An isoleucine flanked by glutamates stood out on a loop of the binding site on LolA, a bacterial cell envelope biogenesis protein. The binder was a nanobody. Every structure and outcome here came from computation, and no affinity was measured.

Target sequence: MKHLYILLLSFSLSFASFDKIDSFDASFTQSVTDDKGKTLTYKGHISASKPQNALWSYKEPIQKDVFINSHQVIIVEPEIEQVIIRSIGSSLDFFNMIKNAKEIKKGTYEANFENKIFTITTSEEIIESISYIDEFENRVKIVFESQVQNKDINQEIFIPKYPLDFDIIRD

Starting nanobody: QVQLQESGGGLVQAGGSLRLSCAASGSIYSVYAMTWYRQAPGKQREWVATMKRNGKIKYASSVEGRFTLSRDNAKNTVYLQMNSLKPEDTAVYYCNLREGYRGYWGQGTQVTVSS

The predicted pose of the binder on its target:
Amino acid sequence: MKHLYILLLSFSLSFASFDKIDSFDASFTQSVTDDKGKTLTYKGHISASKPQNALWSYKEPIQKDVFINSHQVIIVEPEIEQVIIRSIGSSLDFFNMIKNAKEIKKGTYEANFENKIFTITTSEEIIESISYIDEFENRVKIVFESQVQNKDINQEIFIPKYPLDFDIIRD
Amino acid sequence: QVQLQESGGGLVQAGGSLRLSCAASGSIYSVYAMTWYRQAPGKQREWVATMKRNGKIKYASSVEGRFTLSRDNAKNTVYLQMNSLKPEDTAVYYCNLREGYRGYWGQGTQVTVSS
Repeated sequence: MKHLYILLLSFSLSFASFDKIDSFDASFTQSVTDDKGKTLTYKGHISASKPQNALWSYKEPIQKDVFINSHQVIIVEPEIEQVIIRSIGSSLDFFNMIKNAKEIKKGTYEANFENKIFTITTSEEIIESISYIDEFENRVKIVFESQVQNKDINQEIFIPKYPLDFDIIRD
Repeated sequence: QVQLQESGGGLVQAGGSLRLSCAASGSIYSVYAMTWYRQAPGKQREWVATMKRNGKIKYASSVEGRFTLSRDNAKNTVYLQMNSLKPEDTAVYYCNLREGYRGYWGQGTQVTVSS
């Protein structure tokens, strides 16, 4: 009798592929297309580590580091000597976005987060792209390359460091 | 929303001068940083110079001493005076304004420096 009920629990072993990602490390290319069809491309690197840390490090054309944790977003832009600190009422955590995504067709997921709809594409078990419409109605697409999941990440990288003479803007 | 229009580009001989303008559709009083970027053919857009709201100015080492930023708040306009131009300065020049985490880009103005 117990063995028959064990067969009914076999569906509990179907893996939503994102539940097993505890860290995420990749290069990215971000395309931002405005309403006139003009596209600007940014390049950088993302590191993310549970429980709720992410660093989006932009290299080209604008150098900036976007630090995200469960309480705030910190944006450091050295070229303009500016730091923006935003308290957030809800997490902009990479892991919350991928945890809540629902498959809408094979290899394509949709998530609703802070009134934005995110489309996530995958191949096998890697995340290929994330796309959405930003608050300025630009079409944003982020394509990941050289992705490594679940490697140990030095937690010190998530601590913002910047010169004391930068302008600090609290939002 | 703020719209930006660059102007003042053109063709100039090496050693010459141009003045670029970036006109904003609204007040620039609250802008934290006013920045020029440039993009040469086949290259990524690169930082040229920034003016902060407090008047502090920074230049890329490749243009320092030759380029000068200024602004006119009454006209909502930022200027880039470019002197002693070199063929290496040939690029599309883009104005960028920062209002907090928001950035506004213009459409660009072409600068061509012939030898």

Numbering is sequential along each chain and follows no antibody scheme. In the starting model, the nanobody's CDR2, CDR3 and framework gathered around that isoleucine, target I80, and its acidic neighbours E77, E79 and E81. The framework also covered target L40, P61 and I62, while CDR3 reached target R86, E135 and F136. A script chose the mutations, and each trial was made on and compared with the best design so far, called the template.

## Trial 1: K58P+G100K

K58P+G100K barely moved predicted binding. In CDR2, proline still rested against target E81 but gave up the lysine's salt bridge, while K100 in CDR3 formed one with target D171. The loss and gain may have cancelled. The starting design remained the template.

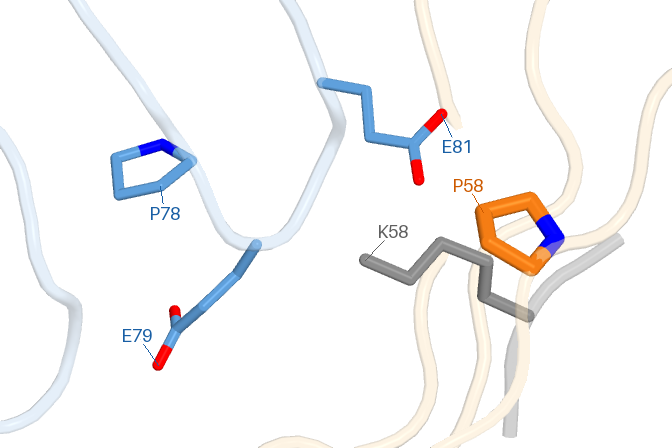
K58P beside target P78, E79 and E81, with the old side chain in gray, the new one in orange and target residues in blue. Each close-up shows one of several predicted models, with close polar atoms joined by dashes; the discussion ignores those that don't recur across predictions.

## Trial 2: I57P+Y101G+G103L

Here I57P+Y101G+G103L raised predicted binding. In CDR3, L103 settled against target I62, where glycine had made no lasting contact. Y101G gave up packing against target R86 and a hydrogen bond to E135, and position 57 in CDR2 stayed off the interface. The new hydrophobic contact plausibly helped, although no mutation was tested alone. This design became the template.

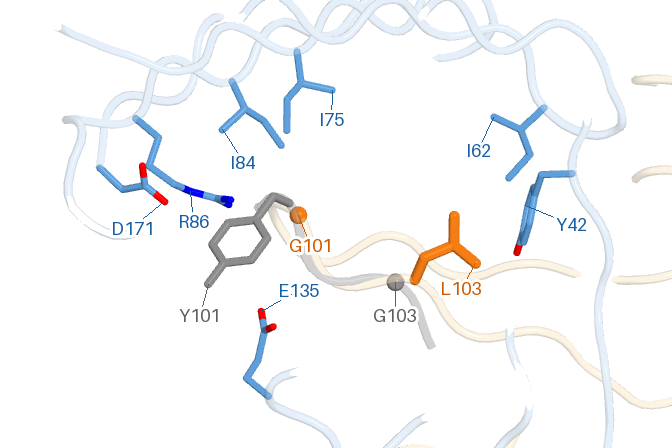
Y101G+G103L among target residues including I62, I84, R86 and E135.

## Trial 3: T50N+K58L+G101Y

For the binder carrying T50N+K58L+G101Y, modelled association was strongly disfavored relative to the template. No reliable pose emerged, so the new contacts were unknown. In the template's CDR2, T50 had lain against target I80 and hydrogen-bonded to the E79 backbone, while K58 had paired with target E81. Since the starting design had accommodated Y101, the CDR2 changes were the likelier cause.

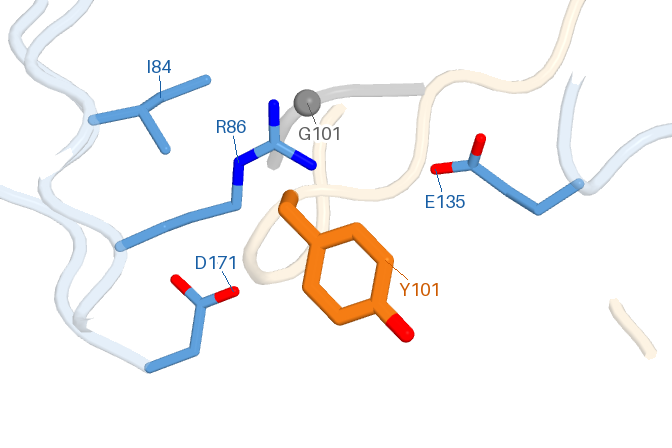
G101Y near target I84, R86, E135 and D171.

## Trial 4: R98N+G101Q

The binder bearing R98N+G101Q was predicted to stick to the target less well than the template. In CDR3, R98 had formed a salt bridge with target E77 and leaned on I62 and I80. The shorter, neutral asparagine hydrogen-bonded to E77 instead, and Q101 reached target I75, R86 and S90. The pose shifted, and binder Y37 and T50 lost their hydrogen bonds to target E79, losses the new contacts apparently could not repay.

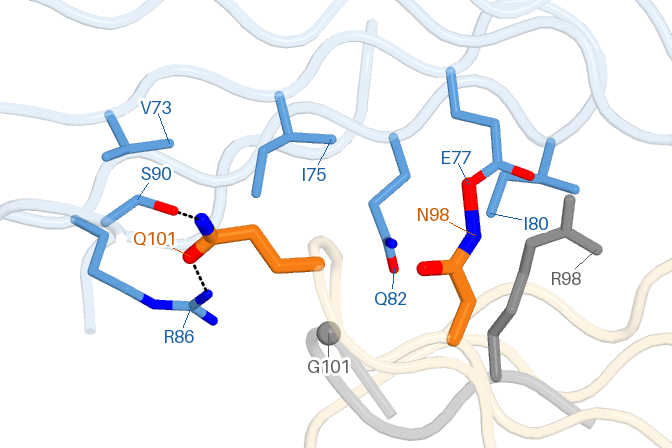
R98N+G101Q among target residues including I75, E77, Q82, R86 and S90.

## Trial 5: L103V

The computed interaction between the target and the L103V variant was essentially unaffected. Valine only grazed target I62, which the longer leucine had pressed against. Close packing there therefore seemed dispensable, a reason not to credit L103 alone for the earlier gain. The template kept leucine.

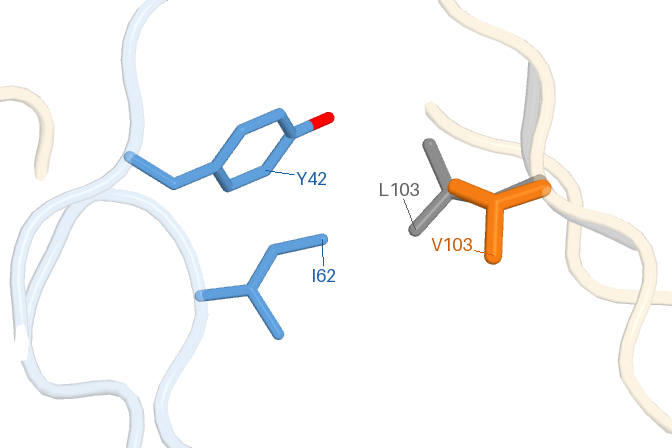
L103V beside target Y42 and I62.

## Trial 6: T35R+T50S

The T35R+T50S mutant was expected to bind far less avidly than the template, and it could not be placed on the target with confidence. T35 in CDR1 had just brushed target I80, so arginine may have been too long for the space despite the nearby acids. Serine kept the hydroxyl of T50 but lacked its methyl group, possibly weakening the packing against I80. Either change could have been responsible.

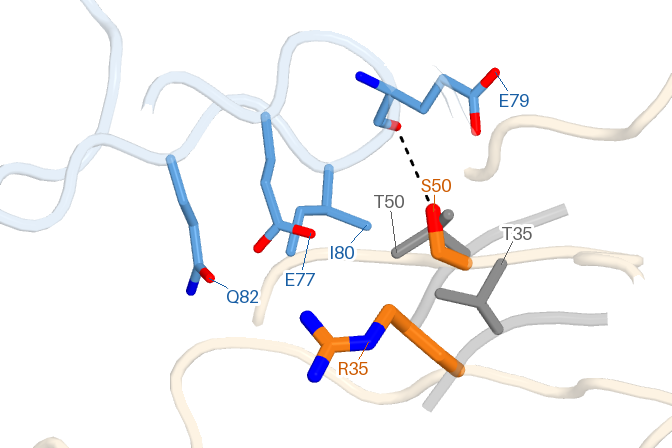
T35R+T50S near target E77, E79, I80 and Q82.

## Trial 7: R98H

R98H impaired predicted binding. Histidine still touched target I80, but it replaced the salt bridge to E77 with a hydrogen bond and no longer reached I62. A new hydrogen bond from the backbone of binder G100 to target R86 did not compensate. This single mutation suggested that arginine's charge, reach or both mattered.

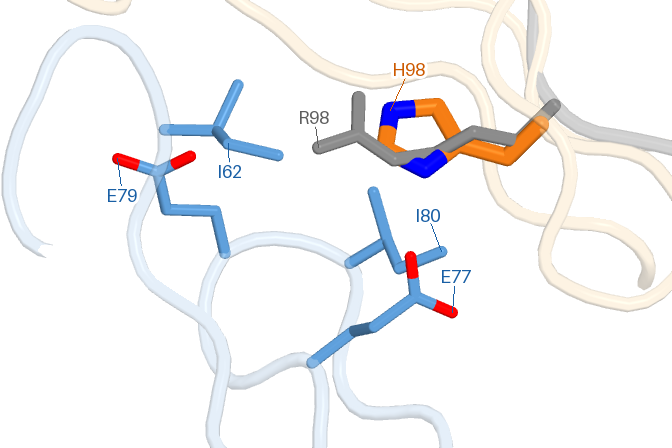
R98H beside target I62, E77, E79 and I80.

## Trial 8: T50V+R102Y

Here T50V+R102Y kept modelled binding about steady. Valine, shaped like threonine, preserved the contact with target I80 but lost the hydrogen bond to the E79 backbone. In CDR3, Y102 stayed against target F136 and added packing and a hydrogen bond with E135. Shape may have mattered more than the hydroxyl at position 50, or the tyrosine may have offset a loss. Neither mutation was kept.

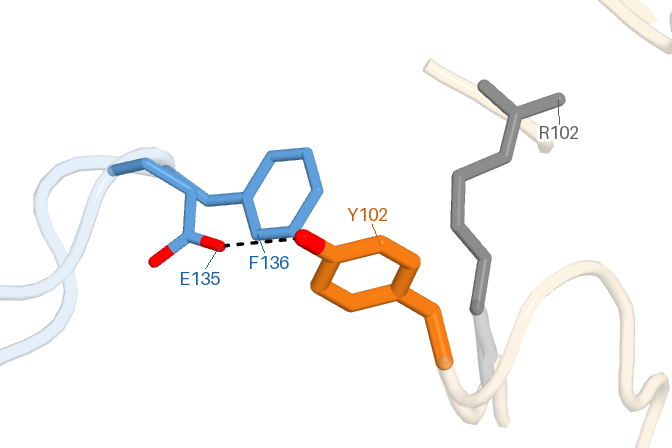
R102Y beside target E135 and F136.

## Trial 9: R98L+G101N+R102T

With R98L+G101N+R102T, predicted association was much less favorable than for the template, and no dependable pose was found. These CDR3 mutations removed the arginines that had met target E77 and F136. Leucine's inability to form a salt bridge fitted the earlier losses at position 98, though its share could not be separated from the others.

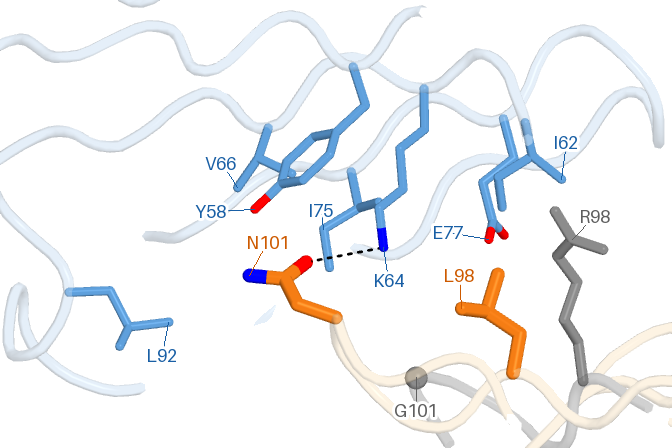
R98L+G101N among target residues including I62, K64, I75 and E77.

## Trial 10: R53P+K58W

The binder bearing R53P+K58W was predicted to hold the target far more weakly than the template. Its placement was too uncertain to read contacts from. In the template, R53 in CDR2 had paired with target D167 and rested on I169, while K58 had paired with target E81. Removing both charges probably hurt on this acidic surface, and proline's rigidity or tryptophan's bulk may have added strain.

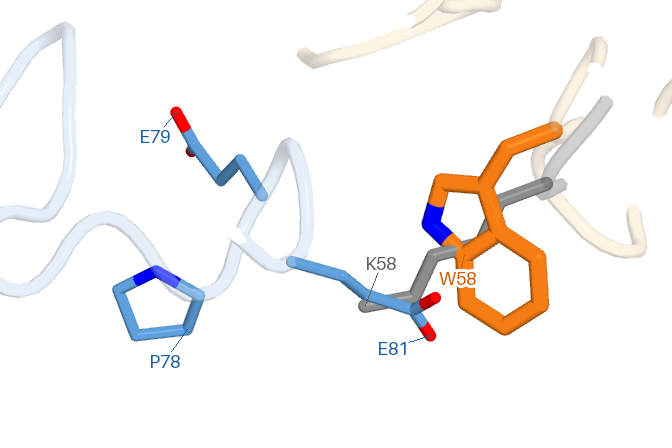
K58W near target P78, E79 and E81.

## Trial 11: R53K+R98Y+L103A

The modelled interaction between the target and the R53K+R98Y+L103A variant suffered badly. K53 stayed by target D167 without the salt bridge, Y98 left target E77 for I84 and D171, and A103 lost touch with target I62. The nanobody shifted, breaking the hydrogen bonds from its Y37 and T50 to target E79. A similar shift had accompanied R98N, hinting that R98 helped to position the binder.

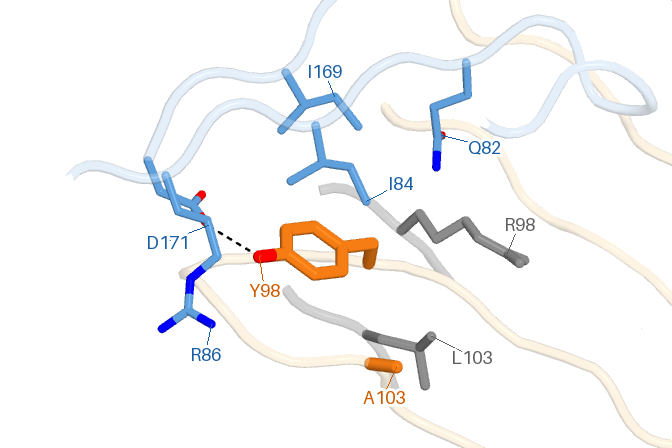
R98Y+L103A near target Q82, I84, R86, I169 and D171, with the old binder laid onto the new pose.

## Trial 12: K58R

The K58R mutant was expected to bind much as the template did. Arginine preserved the packing and salt bridge with target E81, while its hydrogen bond went to the backbone of E79 instead of P78. Either long, positive side chain seemed to serve, and lysine stayed.

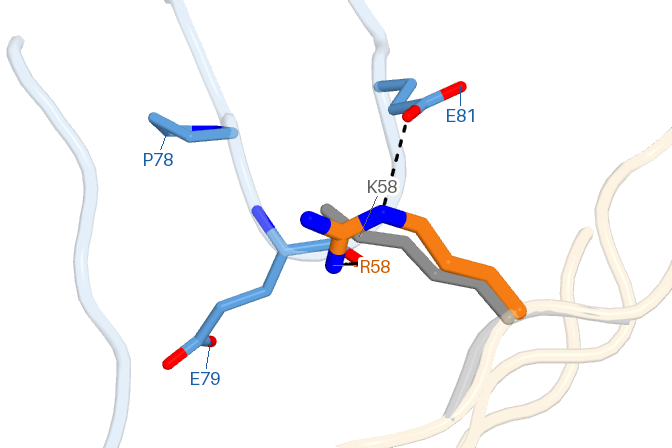
K58R beside target P78, E79 and E81.

## Trial 13: R98V

R98V severely impaired predicted binding and left no trustworthy pose. A short, branched, uncharged side chain could not pair with target E77, and probably could not span I62 and I80 as arginine had. With nothing else changed, this was the clearest evidence that the template depended on R98.

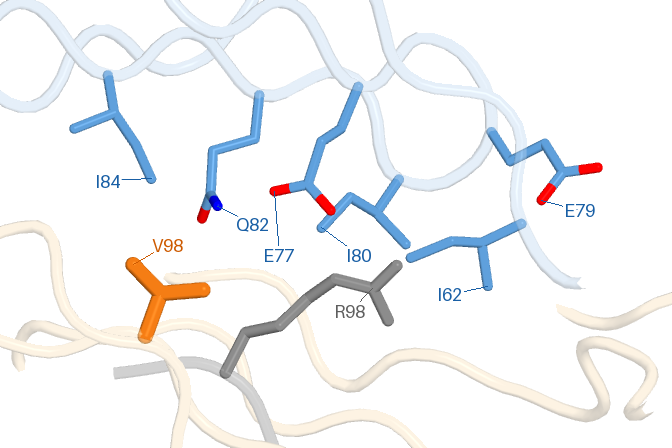
R98V among target residues including I62, E77, E79 and I80.

## Trial 14: G100W+G101Q

Here G100W+G101Q sharply lowered computed binding. Both glycines had only skimmed the target. W100 now lay across target I75, I84 and R86, while Q101 found no stable partner. In the framework, Q44 lost contact with target E60, and W105 lost its hydrogen bond to target Y42. The added bulk may have unsettled the binder, but the contacts did not fully explain so large a drop.

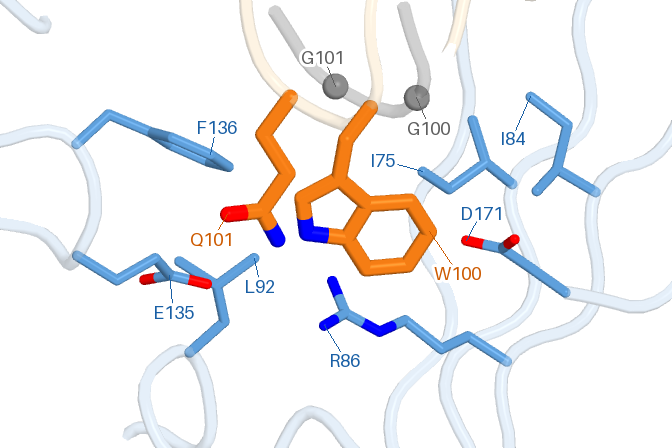
G100W+G101Q near target residues including I75, I84 and R86, with the old binder laid onto the new pose.

## Trial 15: A33P+G100R

For the binder carrying A33P+G100R, predicted association was favored over the template. In CDR1, P33 met target I80, where alanine had made no steady contact. R100 hydrogen-bonded to target R86 through its backbone, so that contact did not itself call for arginine. Binder L103 also gained contact with target Y42, while K52 slipped off target I80. Either mutation could have supplied the gain, and both entered the template.

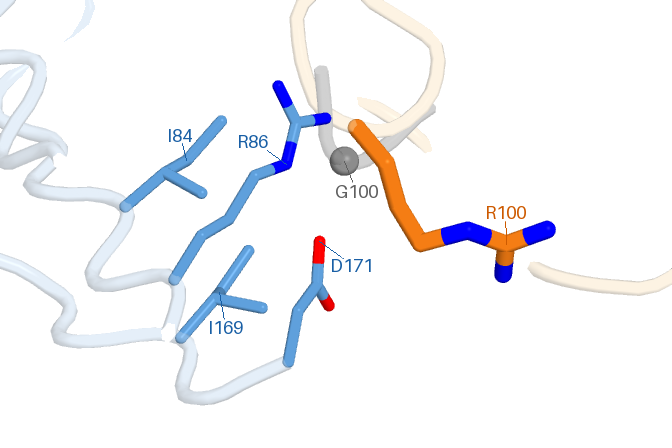
G100R near target I84, R86, I169 and D171.

## Trial 16: K58R+R100L

The binder bearing K58R+R100L was predicted to stick about as well as the template. R58 again maintained the salt bridge with target E81. L100 retained the backbone hydrogen bond to target R86 and added packing against I169, suggesting that position 100 did not need a positive charge. The template was unchanged.

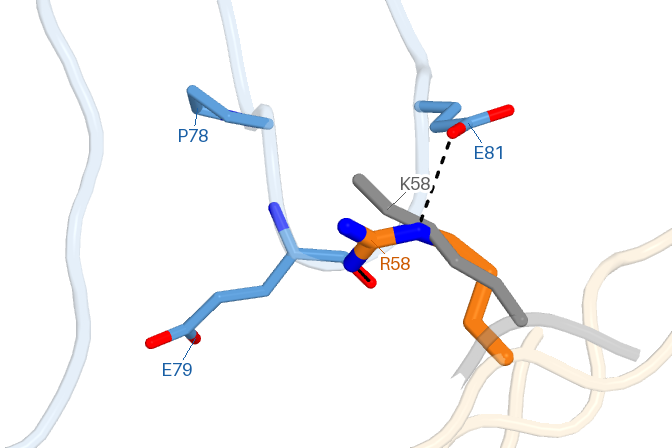
K58R next to target P78, E79 and E81.

## Trial 17: P33L

The computed interaction between the target and the P33L variant suffered greatly, and no convincing pose remained. Proline had fitted against target I80, and alanine had been tolerated earlier. Leucine was probably too large for this CDR1 position, even though its hydrophobicity suited an isoleucine partner.

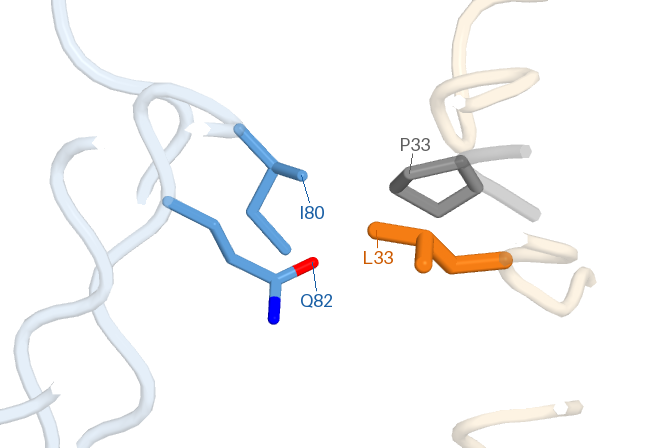
P33L near target I80 and Q82.

## Trial 18: T35L

The T35L mutant was expected to bind more avidly than the template. Threonine had scarcely reached target I80, whereas leucine nestled against both E79 and I80, and binder K52 regained its contact with I80. Fuller coverage of this loop apparently outweighed losses elsewhere, including binder Q44 against target E60 and binder W47 against target E79. The mutation was kept.

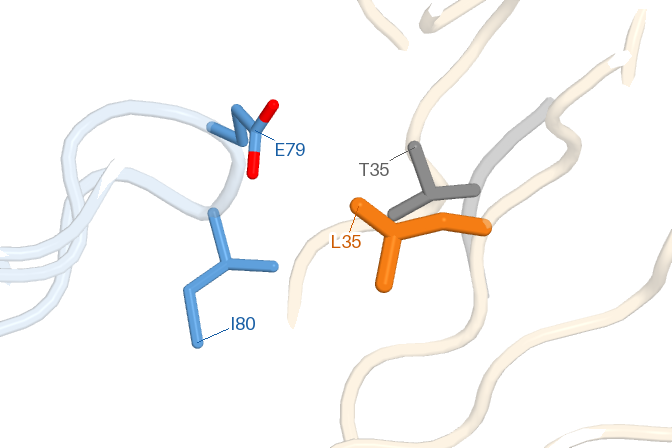
T35L beside target E79 and I80.

## The final design

The best design overall carried A33P+T35L+I57P+G100R+Y101G+G103L. It was predicted to bind far better than the starting nanobody, and its interface was modelled with confidence.

Final nanobody: QVQLQESGGGLVQAGGSLRLSCAASGSIYSVYPMLWYRQAPGKQREWVATMKRNGKPKYASSVEGRFTLSRDNAKNTVYLQMNSLKPEDTAVYYCNLRERGRLYWGQGTQVTVSS

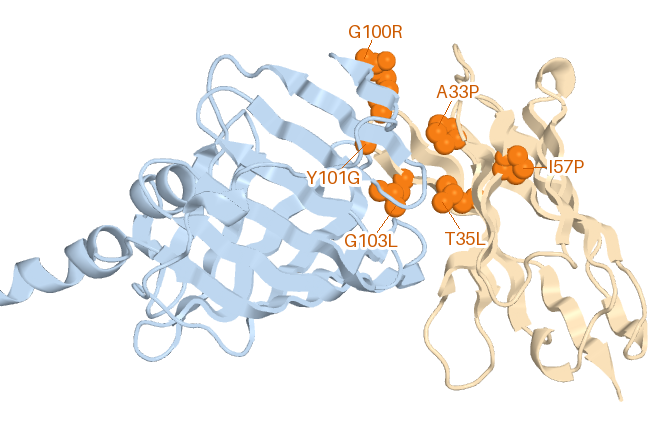
The final complex, with the target in pale blue, the binder in pale orange and side chains that differ from the start as orange spheres.

## What the target wanted

The predictions favored a binder that enclosed target I80 in close-fitting side chains and met the surrounding acids with positive charges. Binder R98 was the clearest requirement: it ended up paired with target E77 and E79 while lying against I80, and every design that replaced it fared worse. Around I80, the preferred binder residues were a compact proline at 33, leucine at 35 and threonine at 50, where valine also appeared acceptable. Binder K52 and either lysine or arginine at 58 paired with target E81, and binder R53 paired with target D167.

Framework Y37 and W105 covered target I62 and hydrogen-bonded to E79 and Y42 respectively, though neither was varied. CDR3 allowed some latitude, with arginine or leucine at 100, arginine or tyrosine at 102 and leucine or valine at 103, alongside glycine at 101.

The predictions argued against replacing R98 or putting a side chain as large as leucine at 33. Less certainly, since these changes came in combination, they disfavored arginine at 35, serine or asparagine at 50, removing the charges at 53 and 58 together, and tryptophan at 100 with glutamine at 101.